Designing a minibinder against ribosomal protein uL6

The target is the bacterial large ribosomal subunit protein uL6.

Target sequence: MSRIGKAPITVPAGVTITVNDGLATVKGPKGTTTAPIPANFETSQDNGILTVVRPSETKQDRSMHGLTRALLNNAVVGASVGFTKIIELRGVGYRAEVAGKTLKMALGYSHPVDIPMPEGIAITVANSTPTSENGLLAATITITSHDKQILGDFAADVKGRRPVEPYKGKGLRYQGERVIRKVGKQADKKKK

Starting binder sequence: DEERLNIIALANTMIEVAEENGFYEMAKLVKKAKEKAEKEGVTDPKEFMQLVMDYFEAYEEEQ

Predicted starting complex, target first:
């Protein structure tokens, strides 16, 4: 049984990790991100292996050690291959495009929806023709970032601009998101 | 402020990672630290990490 408790992190080629003043800066081909290193925790790097060493075997230090390692691993993954969220836009007449650093969407409102893309966000849009066979899929919006926090926040903002509705499944949803559908509202819509 | 939002995002990530790894007491303590950091306007990640460690130390003394 190891007294140091080790969970090594493989550091891919092209990723550089610098620890200074309680902060690990992780630089890679997808970008730069940071992870906090608690006081008195040590790090070591040897031939592409990053190890975090806790100062003691207390429950507190073991828990913080596991958390610190997981955060560092996320930073390494983000800087090397990046994180991805895929949002599906469903609805006839709905559309999305990227113009410069702005995600522009037509979501069936009386106004366009334009969302500025923060630094570290990259978006590609694959358009499609909405049909009943594809569930009215109008666009697939692929969002990537080196930073999991920024990606999650941005993706949630996008999705919240037109949440999926339960009758036809129109709106924005994450790919693979389960949507509980309702039946019987078709006649009410036609009356209007 | 953006700096306070960065600390909140860090705290939320730490809570999620702790829960995913079964560190439920850590997640509770980070939640307490998040609430205090929000109230006091903590913007420095080192200060936030120290706050988390301080809550851990207090928790261990109560045991």
């Amino acid at each position: 049984m190891s007294r140091i408790g080790k969970a090594p992190i493989t550091v891919p080629a092209g990723v550089t990790i610098t620890v200074n003043d309680g902060l690990a800066t992780v630089k890679g081909p997808k970008g730069t991100t940071t992870a906090p290193i608690p006081a008195n925790f040590e790090t070591s790097q040897d031939n592409g292996i990053l190890t975090v060493v806790r100062p003691s075997e207390t429950k507190q230090d073991r828990s913080m050690h596991g958390l610190t390692r997981a955060l560092l691993n996320n930073a390494v993954v983000g800087a090397s291959v990046g994180f991805t969220k895929i949002i599906e836009l469903r609805g006839v007449g709905y559309r999305a495009e990227v113009a410069g650093k702005t995600l522009k969407m037509a979501l069936g409102y009386s106004h366009p929806v334009d969302i500025p893309m923060p630094e570290g966000i990259a978006i590609t849009v694959a358009n499609s023709t909405p049909t009943s066979e594809n569930g009215l899929l109008a666009a697939t919006i692929t969002i990537t970032s080196h930073d999991k926090q920024i990606l999650g926040d941005f993706a949630a903002d996008v999705k919240g601009r037109r949440p999926v509705e339960p009758y036809k499944g129109k709106g924005l949803r994450y790919q693979g998101e389960r949507v509980i559908r309702k039946v019987g509202k078709q006649a009410d819509k036609k009356k209007k | 402020d953006e700096e306070r939002l960065n600390i909140i995002a860090l705290a939320n990530t730490m809570i999620e990672v702790a829960e995913e790894n079964g560190f439920y007491e850590m997640a509770k303590l980070v939640k307490k630290a998040k609430e205090k950091a929000e109230k006091e306007g903590v913007t420095d990640p080192k200060e936030f990490m120290q706050l988390v460690m301080d809550y851990f130390e207090a928790y261990e003394e109560e045991q």

All structures here are computed, and every statement about binding is a prediction from a modelled interface, not a measurement.

What does Met14Phe + Lys46Glu do to the starting binder, our first baseline? Met14, in helix 1, lies against target Leu67 and Leu71, while Lys46, in helix 3, forms a salt bridge with target Asp21.

Predicted binding is far weaker, and the mutant has no reliable placement on the target. Glutamate may repel Asp21, and a rigid ring may fit poorly where methionine could bend, but the two effects cannot be separated.

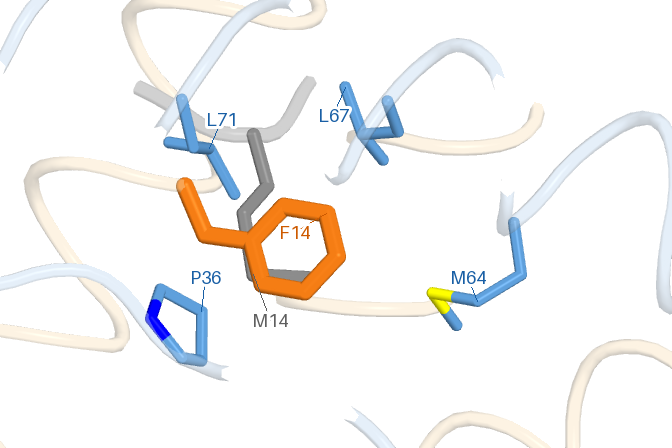
Met14Phe beside target Met64, Leu67 and Leu71, with the old side chain gray, the new one orange and target residues blue. Throughout, dashed lines are the polar contacts of just the one model drawn; the text goes by what most predictions agree on, which may be fewer bonds.

How about Ile8Leu + Met53Gln + Glu61Ala? Only Met53, in helix 3, has steady contacts, touching target Met64 and making a backbone hydrogen bond to target Gln60.

Predicted binding hardly changes, so the baseline stays. Gln53 meets target Pro38 and hydrogen-bonds to the backbone of target Ala39. Elsewhere, binder Pro45 gains target Leu23 and binder Met49 loses target Met64. The gains and losses may simply cancel.

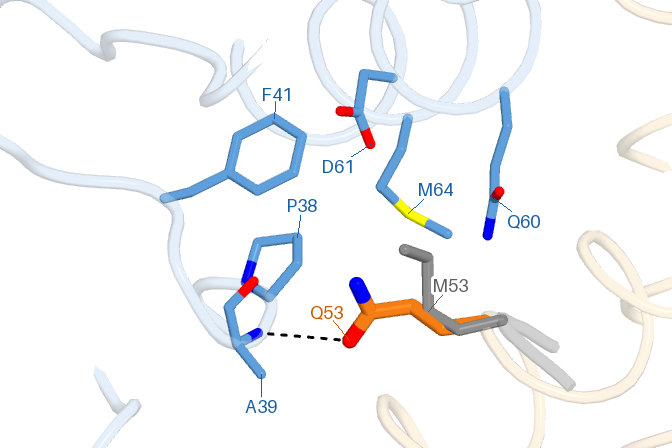
Met53Gln among target Pro38, Ala39, Gln60 and Met64.

What follows from Thr13Gln + Met26Phe + Phe56Asn, one replacement in each helix? Thr13 grazes target Leu71 and Gln149, Met26 rests on target Ser63, Met64 and Leu67, and Phe56 on target Gln60 and Ser63.

The result is much weaker predicted binding, with no dependable model of the complex. Crowding at position 26 or lost nonpolar surface at 56 could be responsible, though neither is tested alone.

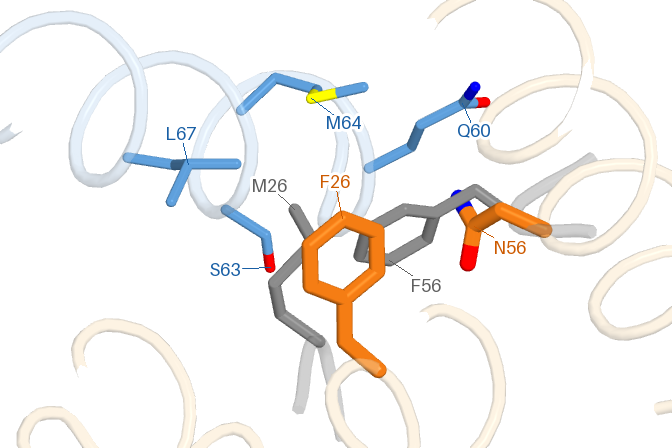
Met26Phe and Phe56Asn with target Gln60, Ser63, Met64 and Leu67.

In helix 1, Leu10 touches target Pro36, and Val17 touches target Leu67 and Ala70. What would you expect of Leu10Phe + Val17Ser?

Binding is predicted to be far weaker, and no convincing bound arrangement emerges. Serine's small, polar side chain probably suits that nonpolar patch poorly, although the ring at position 10 may also contribute.

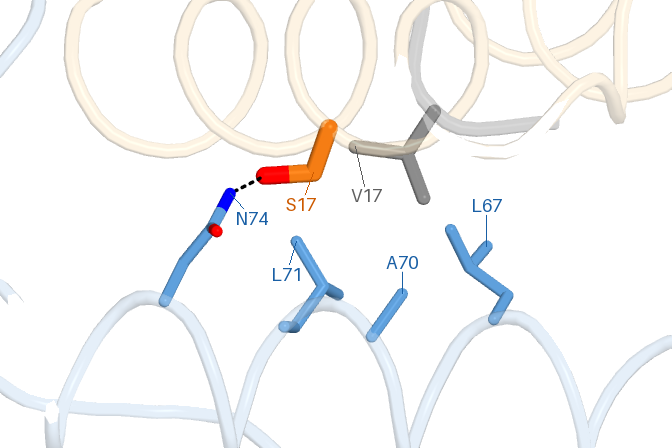
Val17Ser near target Leu67, Ala70 and Leu71.

What if Met14Trp alone replaces the methionine lying on target Leu67 and Leu71?

Predicted binding weakens, and the binder's placement becomes uncertain. Together with the earlier phenylalanine mutant, this suggests that the site accommodates a slim, flexible chain more readily than an aromatic ring.

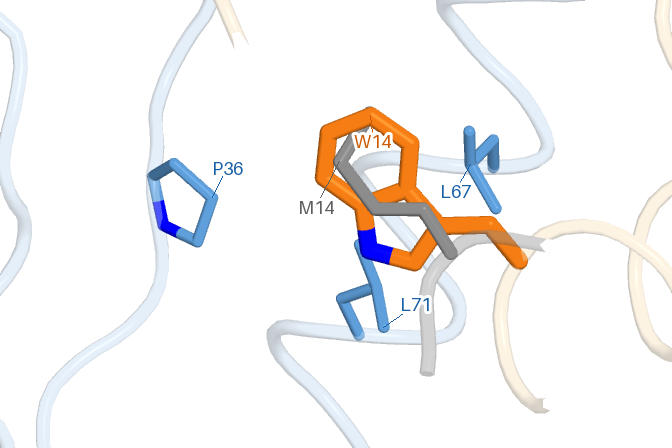
Met14Trp with target Pro36, Leu67 and Leu71.

Phe23, in the loop after the binder's first helix, covers target Gly66, while Glu57 in helix 3 only brushes target Gln60. How does Phe23Trp + Glu57Gln fare?

Predicted binding is stronger, and this mutant becomes the baseline. Trp23 spans target Ile4, Gly66 and Leu67, Gln57 stays at the edge of Gln60, and binder Met49 loses target Met64. Glycine's lack of a side chain leaves room for a broad ring, making tryptophan the likelier cause, though the replacements come together.

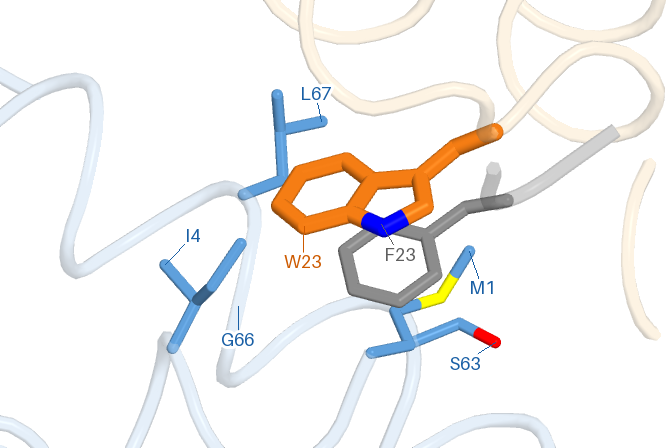
Phe23Trp beside target Ile4, Gly66 and Leu67.

What happens with Thr13Tyr, where the helix 1 threonine makes only glancing contact with target Leu71, Asn74 and Gln149?

Much stronger binding is predicted, and Tyr13 is carried forward. It lies against target Leu71, Lys148 and Gln149 and hydrogen-bonds to Asn74. Binder Trp23 also gains target Ala70, and binder Phe56 gains target Lys59. Tyrosine seems to bridge a gap that threonine cannot, offering both a packing surface and a polar tip.

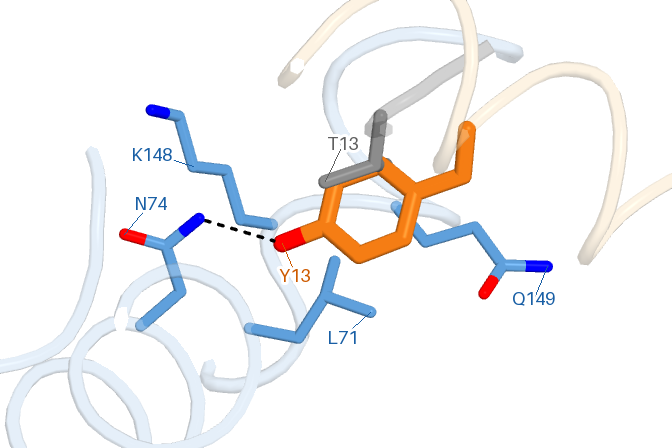
Thr13Tyr among target Leu71, Asn74, Lys148 and Gln149.

Where does Asn6Arg + Phe56Leu + Gln57Glu lead? Asn6 in helix 1 has no steady partner, Phe56 touches target Lys59, Gln60 and Ser63, and Gln57 now makes a backbone hydrogen bond to target Gln60.

It leads to stronger predicted binding and a new baseline, with the original glutamate restored at 57. Leu56 settles on target Met64, which binder Met49 regains and binder Met26 loses. Arg6 finds no lasting contact, and Glu57 merely skims Gln60. Better nonpolar packing around Met64 is a plausible reason, but no replacement can take sole credit.

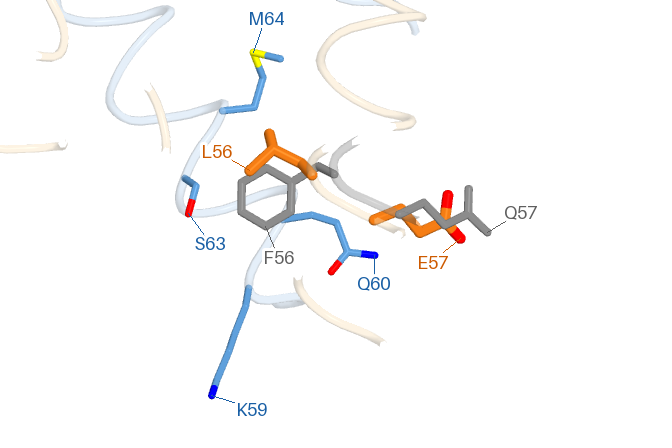
Phe56Leu and Gln57Glu with target Lys59, Gln60, Ser63 and Met64.

And Tyr13His + Val17Met + Glu20Asn, all in helix 1? Tyr13 holds the contacts just described, Val17 now sits on target Leu67 and Leu71, and Glu20 forms a salt bridge with target Lys148.

This mutant's predicted binding is far weaker. His13 keeps only Leu71 and Asn20 has no steady contact, although Met17 spreads to target Ala70 and Asn74. Losing tyrosine's reach and hydrogen bond probably outweighs the added packing.

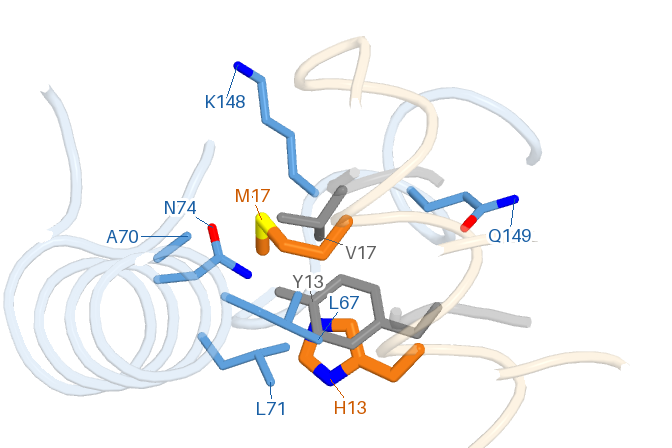
Val17Met and Tyr13His near target Leu67, Leu71, Asn74 and Lys148.

What does Glu20Asp do by itself, keeping the charge but shortening the side chain that pairs with target Lys148?

Predicted binding is about the same, and the baseline keeps glutamate. Asp20 loses the salt bridge, suggesting that this pair contributes little, perhaps because water competes for both charges.

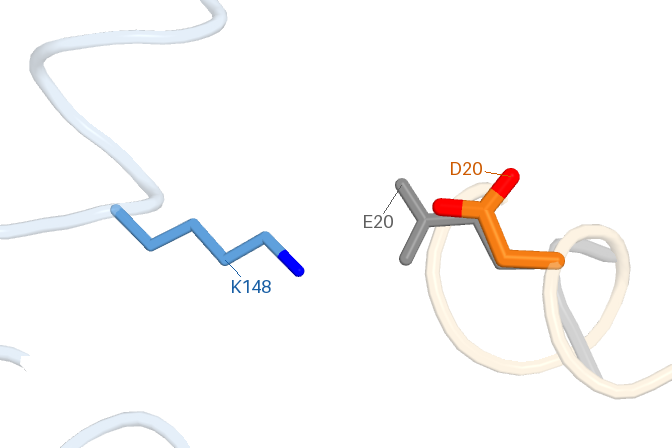
Glu20Asp with target Lys148.

How does helix 1 respond to Leu10Thr + Tyr13Leu + Met14Phe? On the target, Leu10 meets Pro36, Tyr13 engages Leu71, Asn74, Lys148 and Gln149, and Met14 meets Leu67 and Leu71.

Predicted binding weakens sharply, leaving no trustworthy structure to inspect. Leucine lacks tyrosine's hydroxyl, and position 14 again carries a ring, so several costs may add up.

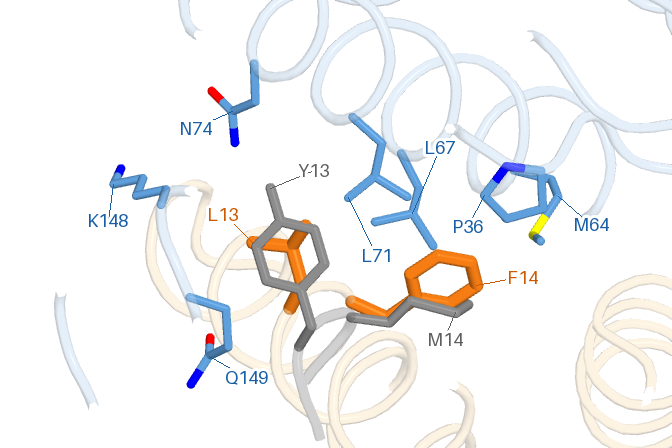
Tyr13Leu and Met14Phe among target Leu67, Leu71, Asn74 and Gln149.

What comes of Leu10Trp, which enlarges the residue resting on target Pro36?

The prediction is weaker binding. Trp10 still touches only Pro36, while binder Met14 loses target Leu67 and binder Leu56 gains target Gln60. The extra bulk may disturb neighbouring packing without finding a new partner.

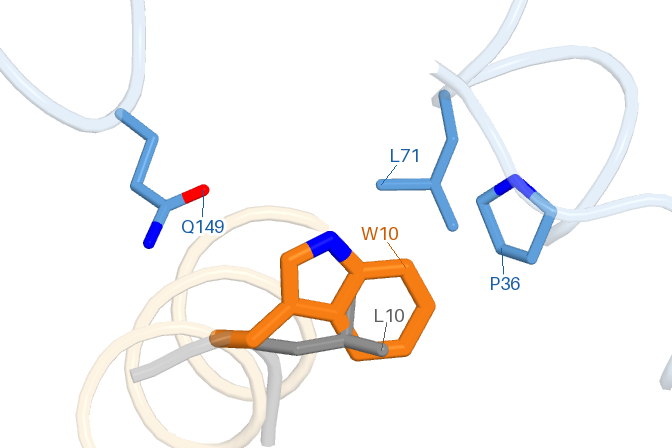
Leu10Trp beside target Pro36, Leu71 and Gln149.

Ala18 in helix 1 scarcely reaches target Leu67. What does Ala18Leu bring?

Predicted binding is essentially unchanged, so alanine stays. Leu18 does press on Leu67, and helix 3 gains contacts with target Gln60 and Ser63. However, binder Val17 and Trp23 lose Leu67, and binder Met14 loses target Leu71. The larger residue appears only to redistribute the packing.

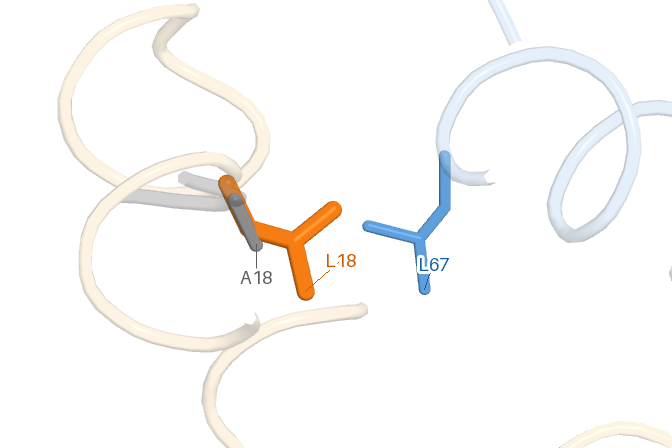
Ala18Leu with target Leu67.

What about Ala9Asp + Val17His + Leu56Tyr? Ala9 in helix 1 lightly touches target Gln149 and Asp153, Val17 lies on target Leu67 and Leu71, and Leu56 on target Met64.

Far weaker binding is predicted, and the binder shifts. Asp9 meets Gln149 but sits near the like charge of Asp153, His17 touches target Leu67 and Ala70, and Tyr56 leaves Met64 for target Gln60 and Asp61, hydrogen-bonding to the latter. Binder Tyr13 also loses Gln149. Repulsion and disrupted nonpolar packing may outweigh the new hydrogen bonds.

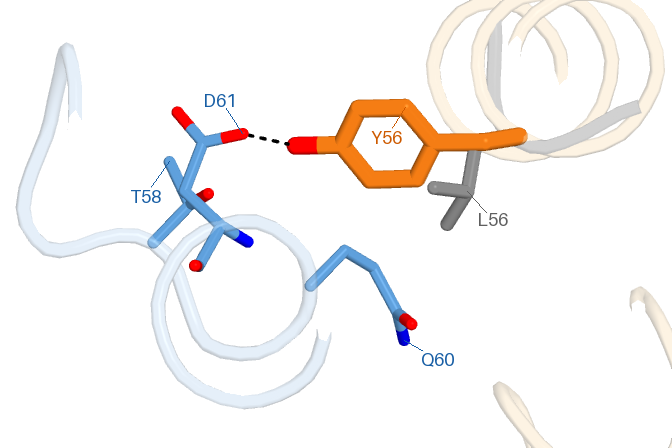
Leu56Tyr near target Thr58, Gln60 and Asp61, with the old binder laid onto the new pose.

How does Ala9Val + Leu56Ile turn out, with nonpolar replacements for the alanine near target Gln149 and Asp153 and the leucine on target Met64?

Predicted binding comes out weaker. Val9 rests against Gln149, while Ile56 touches target Gln60 instead of Met64. Leaving Met64 may be the cost, though both new side chains also branch close to the backbone, which helices tend to disfavor.

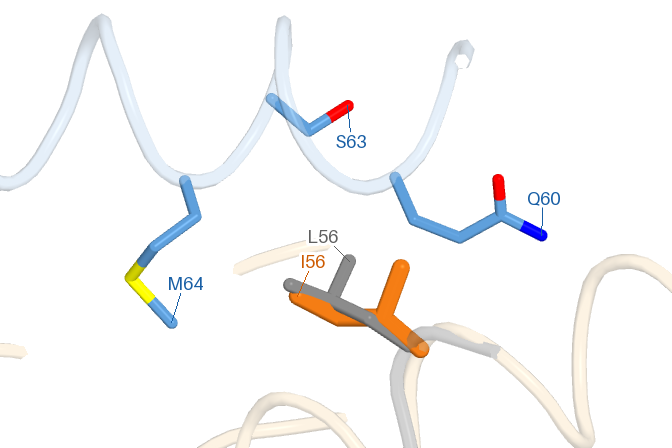
Leu56Ile with target Gln60, Ser63 and Met64.

The best design overall carries Asn6Arg + Thr13Tyr + Phe23Trp + Phe56Leu, and its predicted binding is far stronger than that of the start, with a confidently modelled interface.

Final binder sequence: DEERLRIIALANYMIEVAEENGWYEMAKLVKKAKEKAEKEGVTDPKEFMQLVMDYLEAYEEEQ

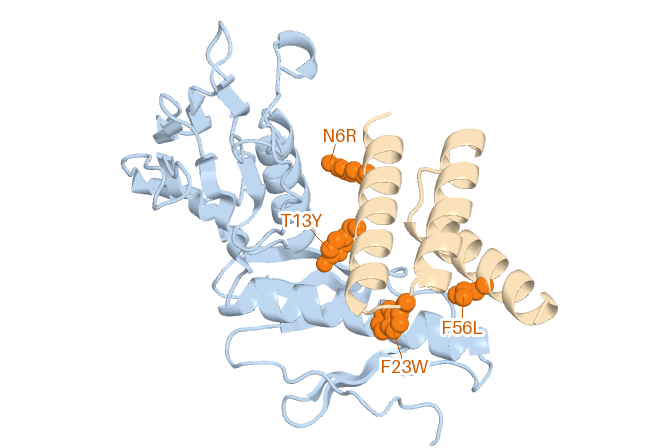
The final complex, with the target pale blue, the binder pale orange and side chains that differ from the start as orange spheres.

So what does uL6 want from a binder? The predictions favor nonpolar cover over the target helix bearing Met64, Gly66, Leu67, Ala70 and Leu71. The binder supplies it through Met14, Val17, a broad Trp23 and Met26, with Met49, Val52, Met53 and Leu56 gathered around target Met64. The clearest single preference is tyrosine at binder position 13, packing against target Leu71, Lys148 and Gln149 and hydrogen-bonding to Asn74. At the edges, binder Leu10 suits target Pro36 and binder Lys46 pairs with target Asp21, while the salt bridge from binder Glu20 seems dispensable.

The predictions disfavor bulky rings at binder positions 10 and 14. Less certainly, since the evidence comes from combined replacements, they also argue against polar residues at 17, negative charge at 9 or 46, and side chains at 56 that leave target Met64.